# Substitutions in a nanobody against an ester cyclase

The target is an ester cyclase from Natrialbaceae, or possibly one domain of it: MDEDMTFSDPLTEVEGLDDYKDLMRGRLSALPDTDAEFHEIVAEDDVVVVHFTYRGTHEGEYKGIEPTGNKVEGTAVMIDRLKDGKIVERTEEFDTLSWFQQLGVNPAEI

The starting nanobody, numbered sequentially along its chain, is: DVQLQESGGGLVQAGGSLRLSCAASGSTYSIIEMGWWRQAPGKEREFVARIFADGLTDLADSVKGRFTISIDSAENTLALQMNRLKPEDTAVYYCFAAFFLEYWGQGTQVTVSS

Here is the predicted structure of the unmutated complex.
């Protein structure tokens, strides 16, 4: 991953590798049993696309939401742009409505 | 955390071959890719090869046709077969594994004498 990489998902935008690592470590700390099942991996030119199912248990604070103990599962798409074999841009897309409903949060009140 | 251990480095004459291996252990985190990077003295670490979870491979232009990346399912190890080695291939070779985060081995030295 490039030191100046960018990351975005529907909830968060980050610039720089250190901030990206902090975000991912926070997410993995909140759902320490996070796992993924890969469905499609497509690479063409300098772009890699991954379609996968994520699974985890909400055991730590995440974005102000106290741990619920709920199991969460959903699908996501990750899109990576590469330069010299390094990720310079990563985008994740997922269903935020489903995510918040599984955490017991009303998406309309966010 | 994922822990990575490289082996198979050494000294070889130009035109020769080496096979690097990488064993992974530790965390149950899913890994989408594994691969190899290398670093020569005074240079930045550069991409060599990667293999994705579905078997798709990608190699740097400088090693295409000479290097092959694979997974040895019998030993559950990542391998890099390096053929027709050149002095320019001299570097420390690092195994890596990635998905949300990247994990790195300690490196193995490959030296190609002219």
């Amino acid at each position: 991953m490039d030191e100046d990489m960018t990351f975005s998902d529907p909830l968060t935008e980050v610039e720089g590798l250190d901030d990206y690592k902090d975000l991912m470590r926070g997410r993995l700390s909140a759902l320490p049993d996070t796992d993924a099942e890969f469905h499609e991996i497509v690479a063409e030119d300098d772009v890699v696309v991954v379609h996968f199912t994520y699974r985890g248990t909400h055991e730590g604070e995440y974005k102000g939401i106290e741990p619920t103990g709920n199991k969460v599962e959903g699908t996501a798409v990750m899109i990576d742009r590469l330069k010299d074999g390094k990720i310079v841009e990563r985008t994740e897309e997922f269903d935020t409505l489903s995510w918040f409903q599984q955490l017991g949060v009303n998406p309309a009140e966010i | 955390d994922v822990q990575l251990q490289e082996s198979g480095g050494g000294l070889v004459q130009a035109g020769g071959s080496l096979r690097l291996s990488c064993a992974a252990s530790g965390s149950t985190y899913s890994i989408i890719e594994m691969g190899w990077w290398r670093q020569a003295p005074g240079k930045e670490r550069e991409f060599v090869a990667r293999i994705f979870a579905d078997g798709l491979t990608d190699l740097a232009d400088s090693v295409k046709g000479r290097f092959t990346i694979s997974i040895d399912s019998a030993e559950n190890t990542l391998a890099l077969q390096m053929n027709r080695l050149k002095p320019e291939d001299t570097a420390v070779y690092y195994c890596f594994a990635a998905f949300f985060l990247e994990y790195w081995g300690q490196g193995t030295q490959v030296t190609v004498s002219s």

All structures and effects described here come from a structural model and are plausible predictions that no measurement has confirmed.

1. What happens when the binder takes three substitutions: alanine 53 to isoleucine, phenylalanine 100 to leucine and glutamate 102 to lysine? It is expected to be a much weaker binder, so the starting design remains the parent sequence. In the parent, Ala53 rests against target Phe38, Phe100 against target Met24, Arg27 and Phe52, and Glu102 hydrogen-bonds to the backbone of target Met1. The variant cannot be placed reliably, and no single substitution can be blamed.

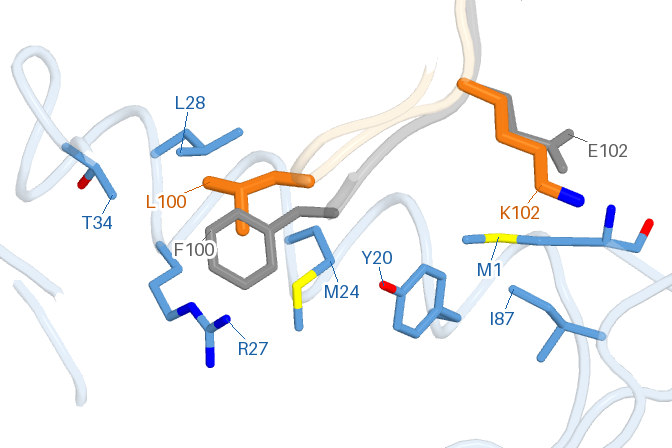
Phenylalanine 100 to leucine and glutamate 102 to lysine, overlaid on the parent's pose near target Met1, Met24 and Arg27, with old side chains gray, new ones orange and target residues blue. Here and below, any dashes link polar atoms that lie close in one sampled model; only those that persist from model to model count as bonds in the text.

2. What does phenylalanine 100 to leucine, in CDR3, do alone? Predicted binding is about the same, and the parent sequence stays. Leucine loses target Arg27 and Phe52 but keeps the contact with helical Met24 and the backbone hydrogen bond to Tyr20. A smaller hydrophobic group apparently suffices, so this substitution alone does not account for step 1.

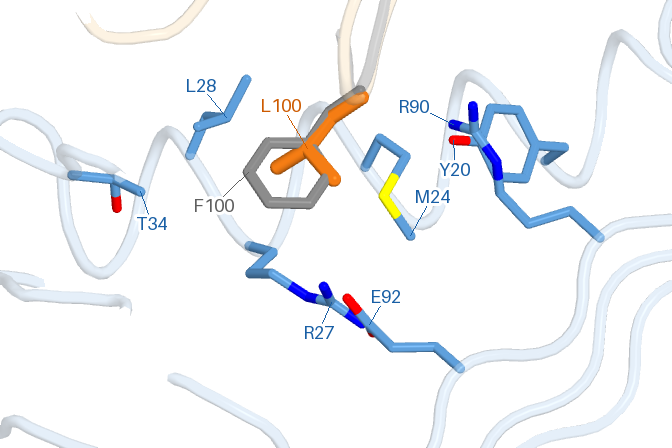
Phenylalanine 100 to leucine, with target Tyr20, Met24 and Arg27.

3. How does the design respond to phenylalanine 99 to tyrosine, also in CDR3? A weaker binder is expected, and Phe99 stays. Its ring lies against target Ala36, Phe38, Phe52 and Met78, a nonpolar patch on the strands. Tyrosine keeps the backbone hydrogen bond to target Arg90 but loses Met78, and its hydroxyl probably sits poorly in such greasy surroundings.

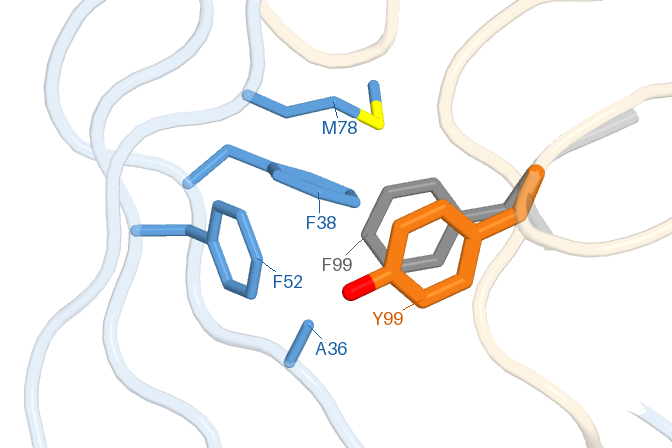
Phenylalanine 99 to tyrosine, with target Ala36, Phe38, Phe52 and Met78.

4. What follows from alanine 53 to aspartate in CDR2? The variant is expected to be a weaker binder and is dropped. Both residues touch target Phe38, so the contacts alone do not explain the loss. A likely cost is pressing a negative charge against an aromatic ring with no hydrogen-bond partner.

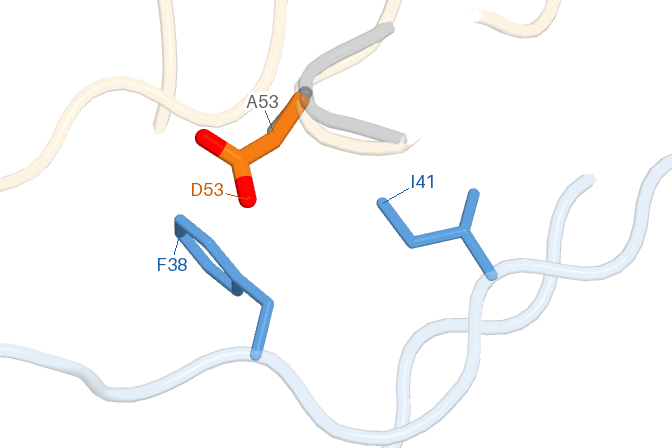
Alanine 53 to aspartate, with target Phe38 and Ile41.

5. What is the effect of phenylalanine 100 to glycine? The model expects a much weaker binder, and the parent sequence stands. No dependable pose emerges. Unlike leucine, glycine offers no side chain to cover target Met24, and it may also loosen the loop that hydrogen-bonds to target Tyr20.

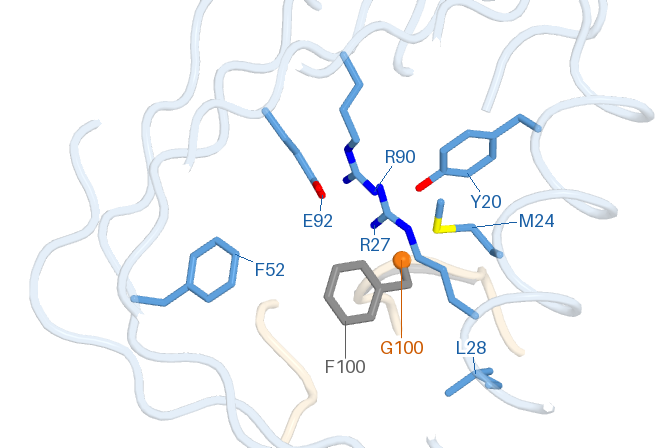
Phenylalanine 100 to glycine, with target Tyr20, Met24, Arg27 and Phe52.

6. How do tyrosine 29 to asparagine, aspartate 54 to tyrosine and phenylalanine 99 to valine fare together? The result is expected to be a much weaker binder and is discarded. Asn29 leaves target Leu28, and Val99 loses the whole nonpolar patch, keeping only its backbone bond to target Arg90. Tyr54 gains a hydrogen bond to the backbone of target Phe38, but binder Ile32 and Phe52 lose target Ile41. Valine is a plausible culprit, though this step does not isolate it.

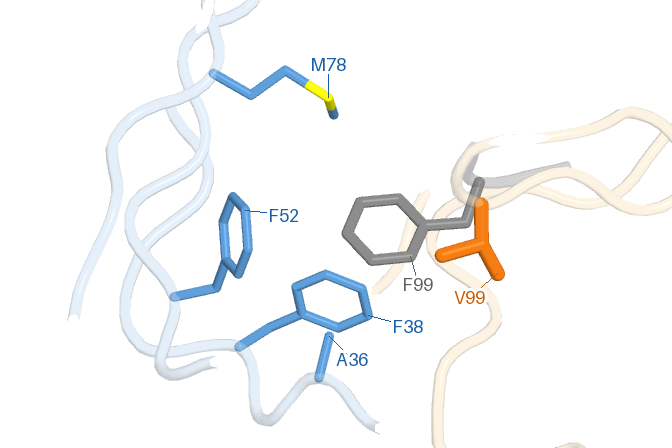
Phenylalanine 99 to valine, with target Ala36, Phe38, Phe52 and Met78.

7. What comes of serine 30 to leucine in CDR1? This is expected to be a weaker binder, so serine stays. Ser30 hydrogen-bonds to target Asp35 and the backbone of Ala36, and fits against Ala36 and Phe38. Leucine trades all of that for a contact with target Thr34, which suggests that this spot beside the strand suits a small polar residue.

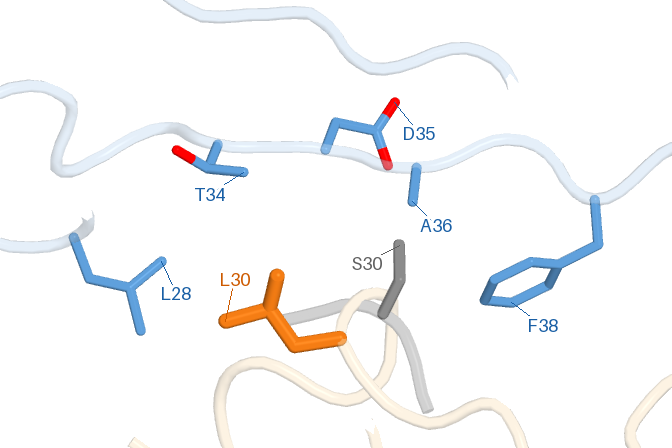
Serine 30 to leucine, with target Thr34, Asp35, Ala36 and Phe38.

8. What about phenylalanine 99 to leucine? Again a weaker binder is expected, and the parent sequence is kept. Of the four nonpolar target residues, leucine reaches only Phe38. Its backbone bond to target Arg90 survives and binder Ser30 gains a backbone bond to target Asp35, but the patch seems to need a full ring to fill it.

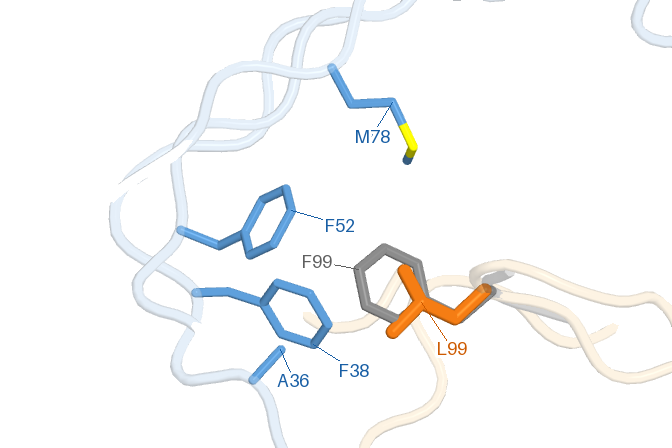
Phenylalanine 99 to leucine, with target Ala36, Phe38, Phe52 and Met78.

9. What does isoleucine 32 to leucine, in CDR1, bring? The variant is expected to be a stronger binder and becomes the parent sequence. Both side chains meet target Phe38, Ile41 and Val50, so no new contact explains the gain. Leucine branches farther from the backbone and may fit this hydrophobic surface more comfortably.

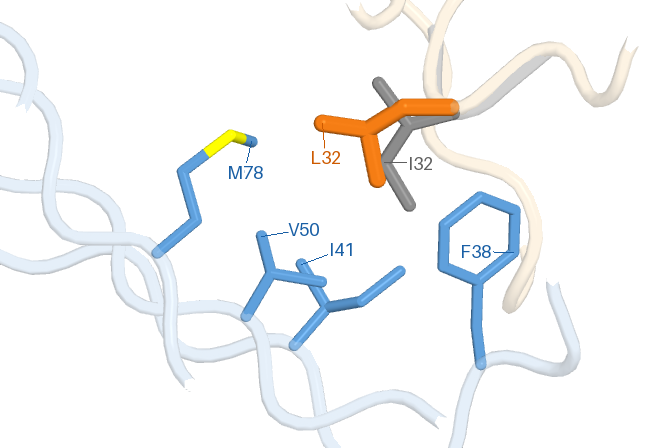
Isoleucine 32 to leucine, with target Phe38, Ile41 and Val50.

10. What if leucine 32 to valine, phenylalanine 99 to arginine and phenylalanine 100 to tyrosine are combined? A much weaker binder is expected, and none is kept. The model finds no trustworthy pose. All three positions cover hydrophobic target surface in the parent sequence. Arginine's charge looks especially ill suited to the patch around target Phe38 and Met78, but the effects cannot be separated.

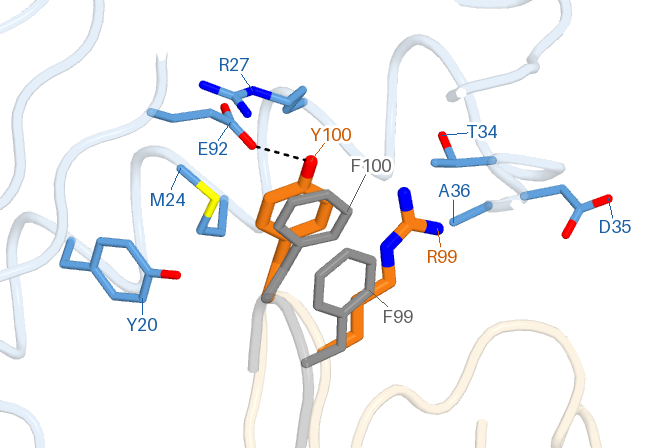
Phenylalanine 100 to tyrosine and phenylalanine 99 to arginine, with target Tyr20, Met24, Ala36 and Glu92.

11. How does isoleucine 31 to valine, in CDR1, affect the design? It is expected to bind about as well as the parent sequence, which stays. Either residue only grazes target Phe38, so the missing methyl group probably matters little. Next door, binder Ser30 gains a backbone bond to target Asp35 and loses its packing against Ala36.

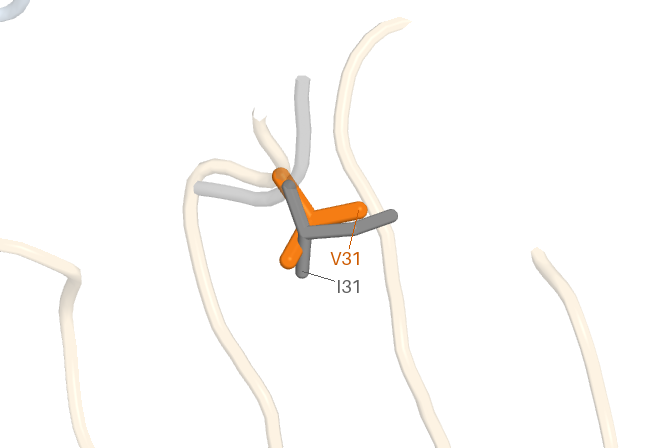
Isoleucine 31 to valine, with no target residue near enough to draw.

12. What results from tyrosine 29 to serine in CDR1? No real change in binding is expected, and Tyr29 stays. The ring's contact with target Leu28 gives way to a hydrogen bond with target Asp35, while binder Phe100 picks up target Met78. The gains and the loss may roughly cancel.

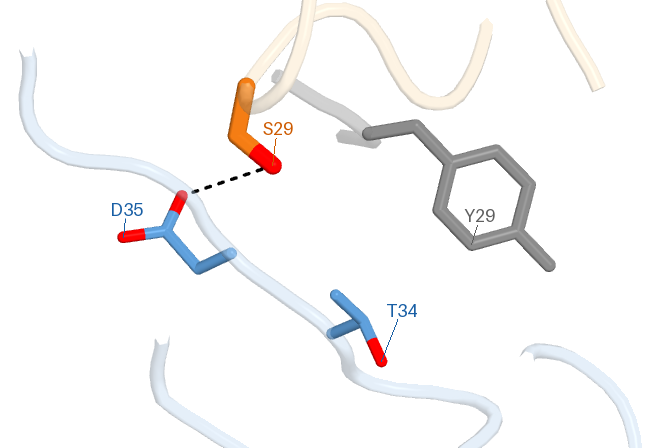
Tyrosine 29 to serine, with the old binder overlaid on the new pose near target Thr34 and Asp35.

13. What do serine 30 to tyrosine, aspartate 54 to arginine and leucine 101 to tryptophan do together? They are expected to make a much weaker binder and are dropped. Tyr30 lacks serine's hydrogen bonds to target Asp35 and Ala36. Arg54 leaves target Ile41 for Phe38 and His39, bonding to the latter's backbone. Trp101 swaps Lys21 for Arg25 on the target helix, and binder Phe100 loses target Phe52. The lost serine bonds echo step 7, but any of the three larger side chains could contribute.

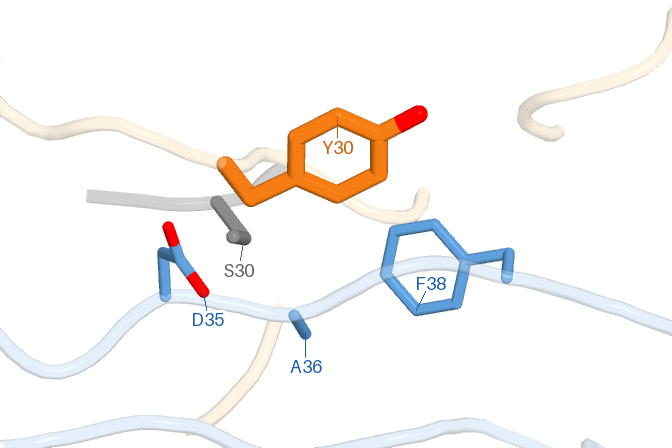
Serine 30 to tyrosine, with target Asp35, Ala36 and Phe38.

14. How does the binder take tyrosine 29 to serine, leucine 32 to valine and phenylalanine 100 to tryptophan? Expected binding is about level with the parent sequence, which is retained. Trp100 adds contacts with target Thr34 and Ala36 and a hydrogen bond to Glu92, while Val32 keeps leucine's partners. Ser29 bonds to target Asp35, but binder Ser30 loses that bond and its packing against target Ala36 and Phe38. Tryptophan evidently can fit, though its own effect is unknown.

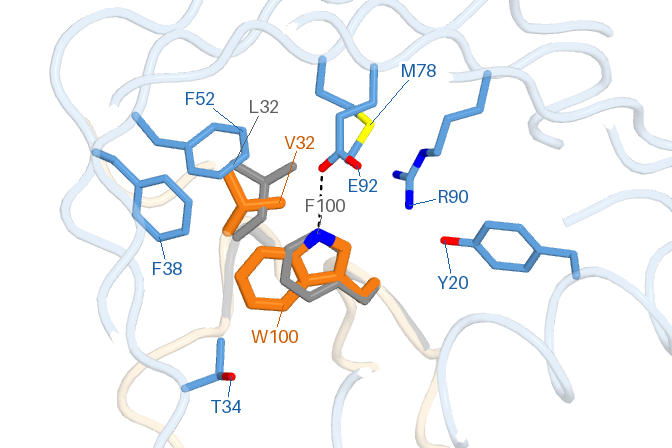
Phenylalanine 100 to tryptophan and leucine 32 to valine, with target Tyr20, Phe38, Phe52 and Glu92.

15. What happens with aspartate 54 to asparagine in CDR2? The model expects a stronger binder, and this becomes the parent sequence. Asn54 still lies against target Ile41 and now hydrogen-bonds to its backbone, while binder Arg50 gains packing against target Gly85. A neutral amide can donate a hydrogen bond where aspartate cannot, and may suit this acidic target better. Compact size could matter too, since tyrosine and arginine also make backbone bonds here but appear only in combinations predicted to be much weaker.

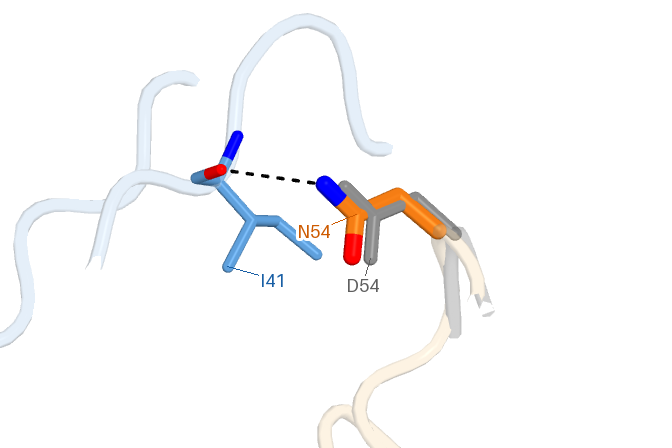
Aspartate 54 to asparagine, with target Ile41.

16. What is the result of phenylalanine 99 to glutamate? It is expected to be a weaker binder, so phenylalanine remains. Glutamate abandons the nonpolar patch and only brushes target Arg90, forming no salt bridge, and binder Leu101 loses target Leu28. As with the other replacements, losing the ring's fit is the likely cost.

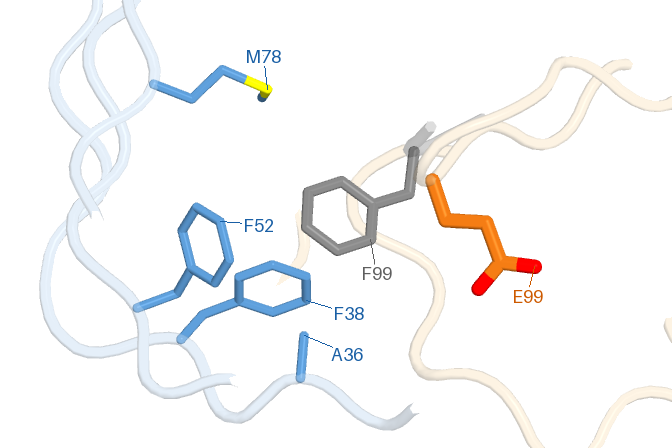
Phenylalanine 99 to glutamate, with target Ala36, Phe38, Phe52 and Met78.

17. What do isoleucine 31 to leucine, phenylalanine 52 to tyrosine and leucine 56 to isoleucine do as a set? A stronger binder is expected, and all three enter the parent sequence. In CDR2, Tyr52 keeps target Ile41 and Val48 and extends to Ala43, from which Ile56 draws back. Leu31 still only skims target Phe38, while binder Phe100 gains target Leu28 and Thr34. Broader packing may explain the gain, but no one substitution can take the credit.

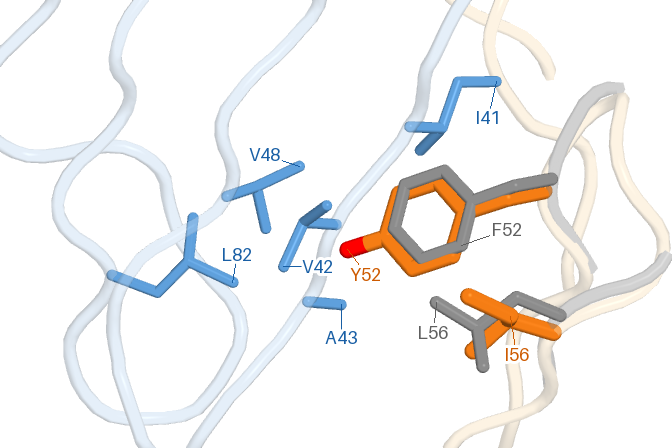
Phenylalanine 52 to tyrosine and leucine 56 to isoleucine, with target Ile41, Ala43 and Val48.

18. What does threonine 28 to arginine, in CDR1, change? The variant is expected to be neither a stronger nor a weaker binder and is not adopted. Both residues make only glancing contact with target Pro32, Thr34 and Asp35, and arginine forms no salt bridge. It also grazes target Leu28, which binder Phe100 loses. This position seems too peripheral to matter much.

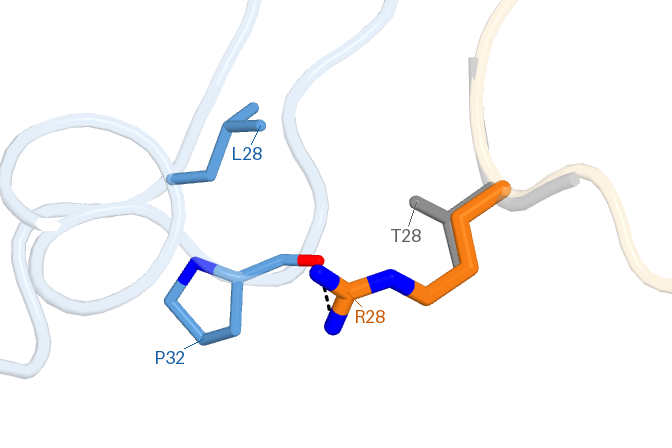
Threonine 28 to arginine, with target Leu28 and Pro32.

The best design comes from step 17 and carries Leu31, Leu32, Tyr52, Asn54 and Ile56. It has a confidently modelled interface and is expected to be a much stronger binder than the start: DVQLQESGGGLVQAGGSLRLSCAASGSTYSLLEMGWWRQAPGKEREFVARIYANGITDLADSVKGRFTISIDSAENTLALQMNRLKPEDTAVYYCFAAFFLEYWGQGTQVTVSS

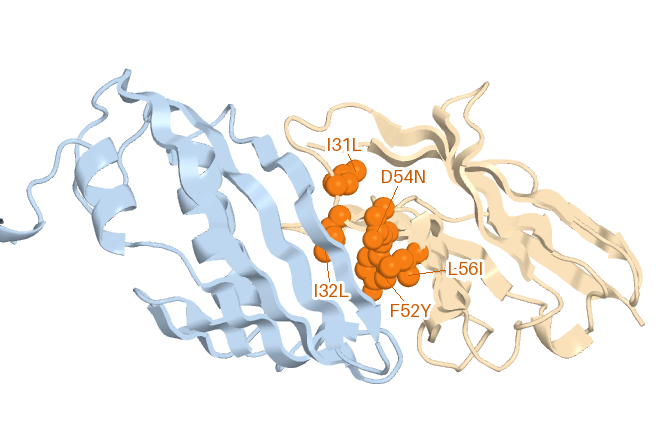
The final complex, with the target pale blue, the binder pale orange and side chains that differ from the start as orange spheres.

The predictions favor close hydrophobic packing on the target's strands. Binder position 99 wants phenylalanine against target Ala36, Phe38, Phe52 and Met78, and position 32 prefers leucine to isoleucine against target Phe38, Ile41 and Val50. An aromatic residue at 52 covers target Ile41 and Val48, with tyrosine favored as part of a combination. Position 100 needs a substantial hydrophobic side chain against target Met24, but tolerates some variation.

Small polar residues are favored where they reach the strand backbone: Ser30 at target Ala36 and neighboring Asp35, and Asn54 at target Ile41. Binder Trp37, Phe47 and Arg50 meet the target around Gly85, Leu101 lies along its helix and Glu102 meets its Met1, though none is tested alone. Binder positions 28, 29 and 31 appear forgiving. The predictions argue against bulk at 30, a negative charge at 53, glycine at 100, and smaller, polar or charged replacements for Phe99.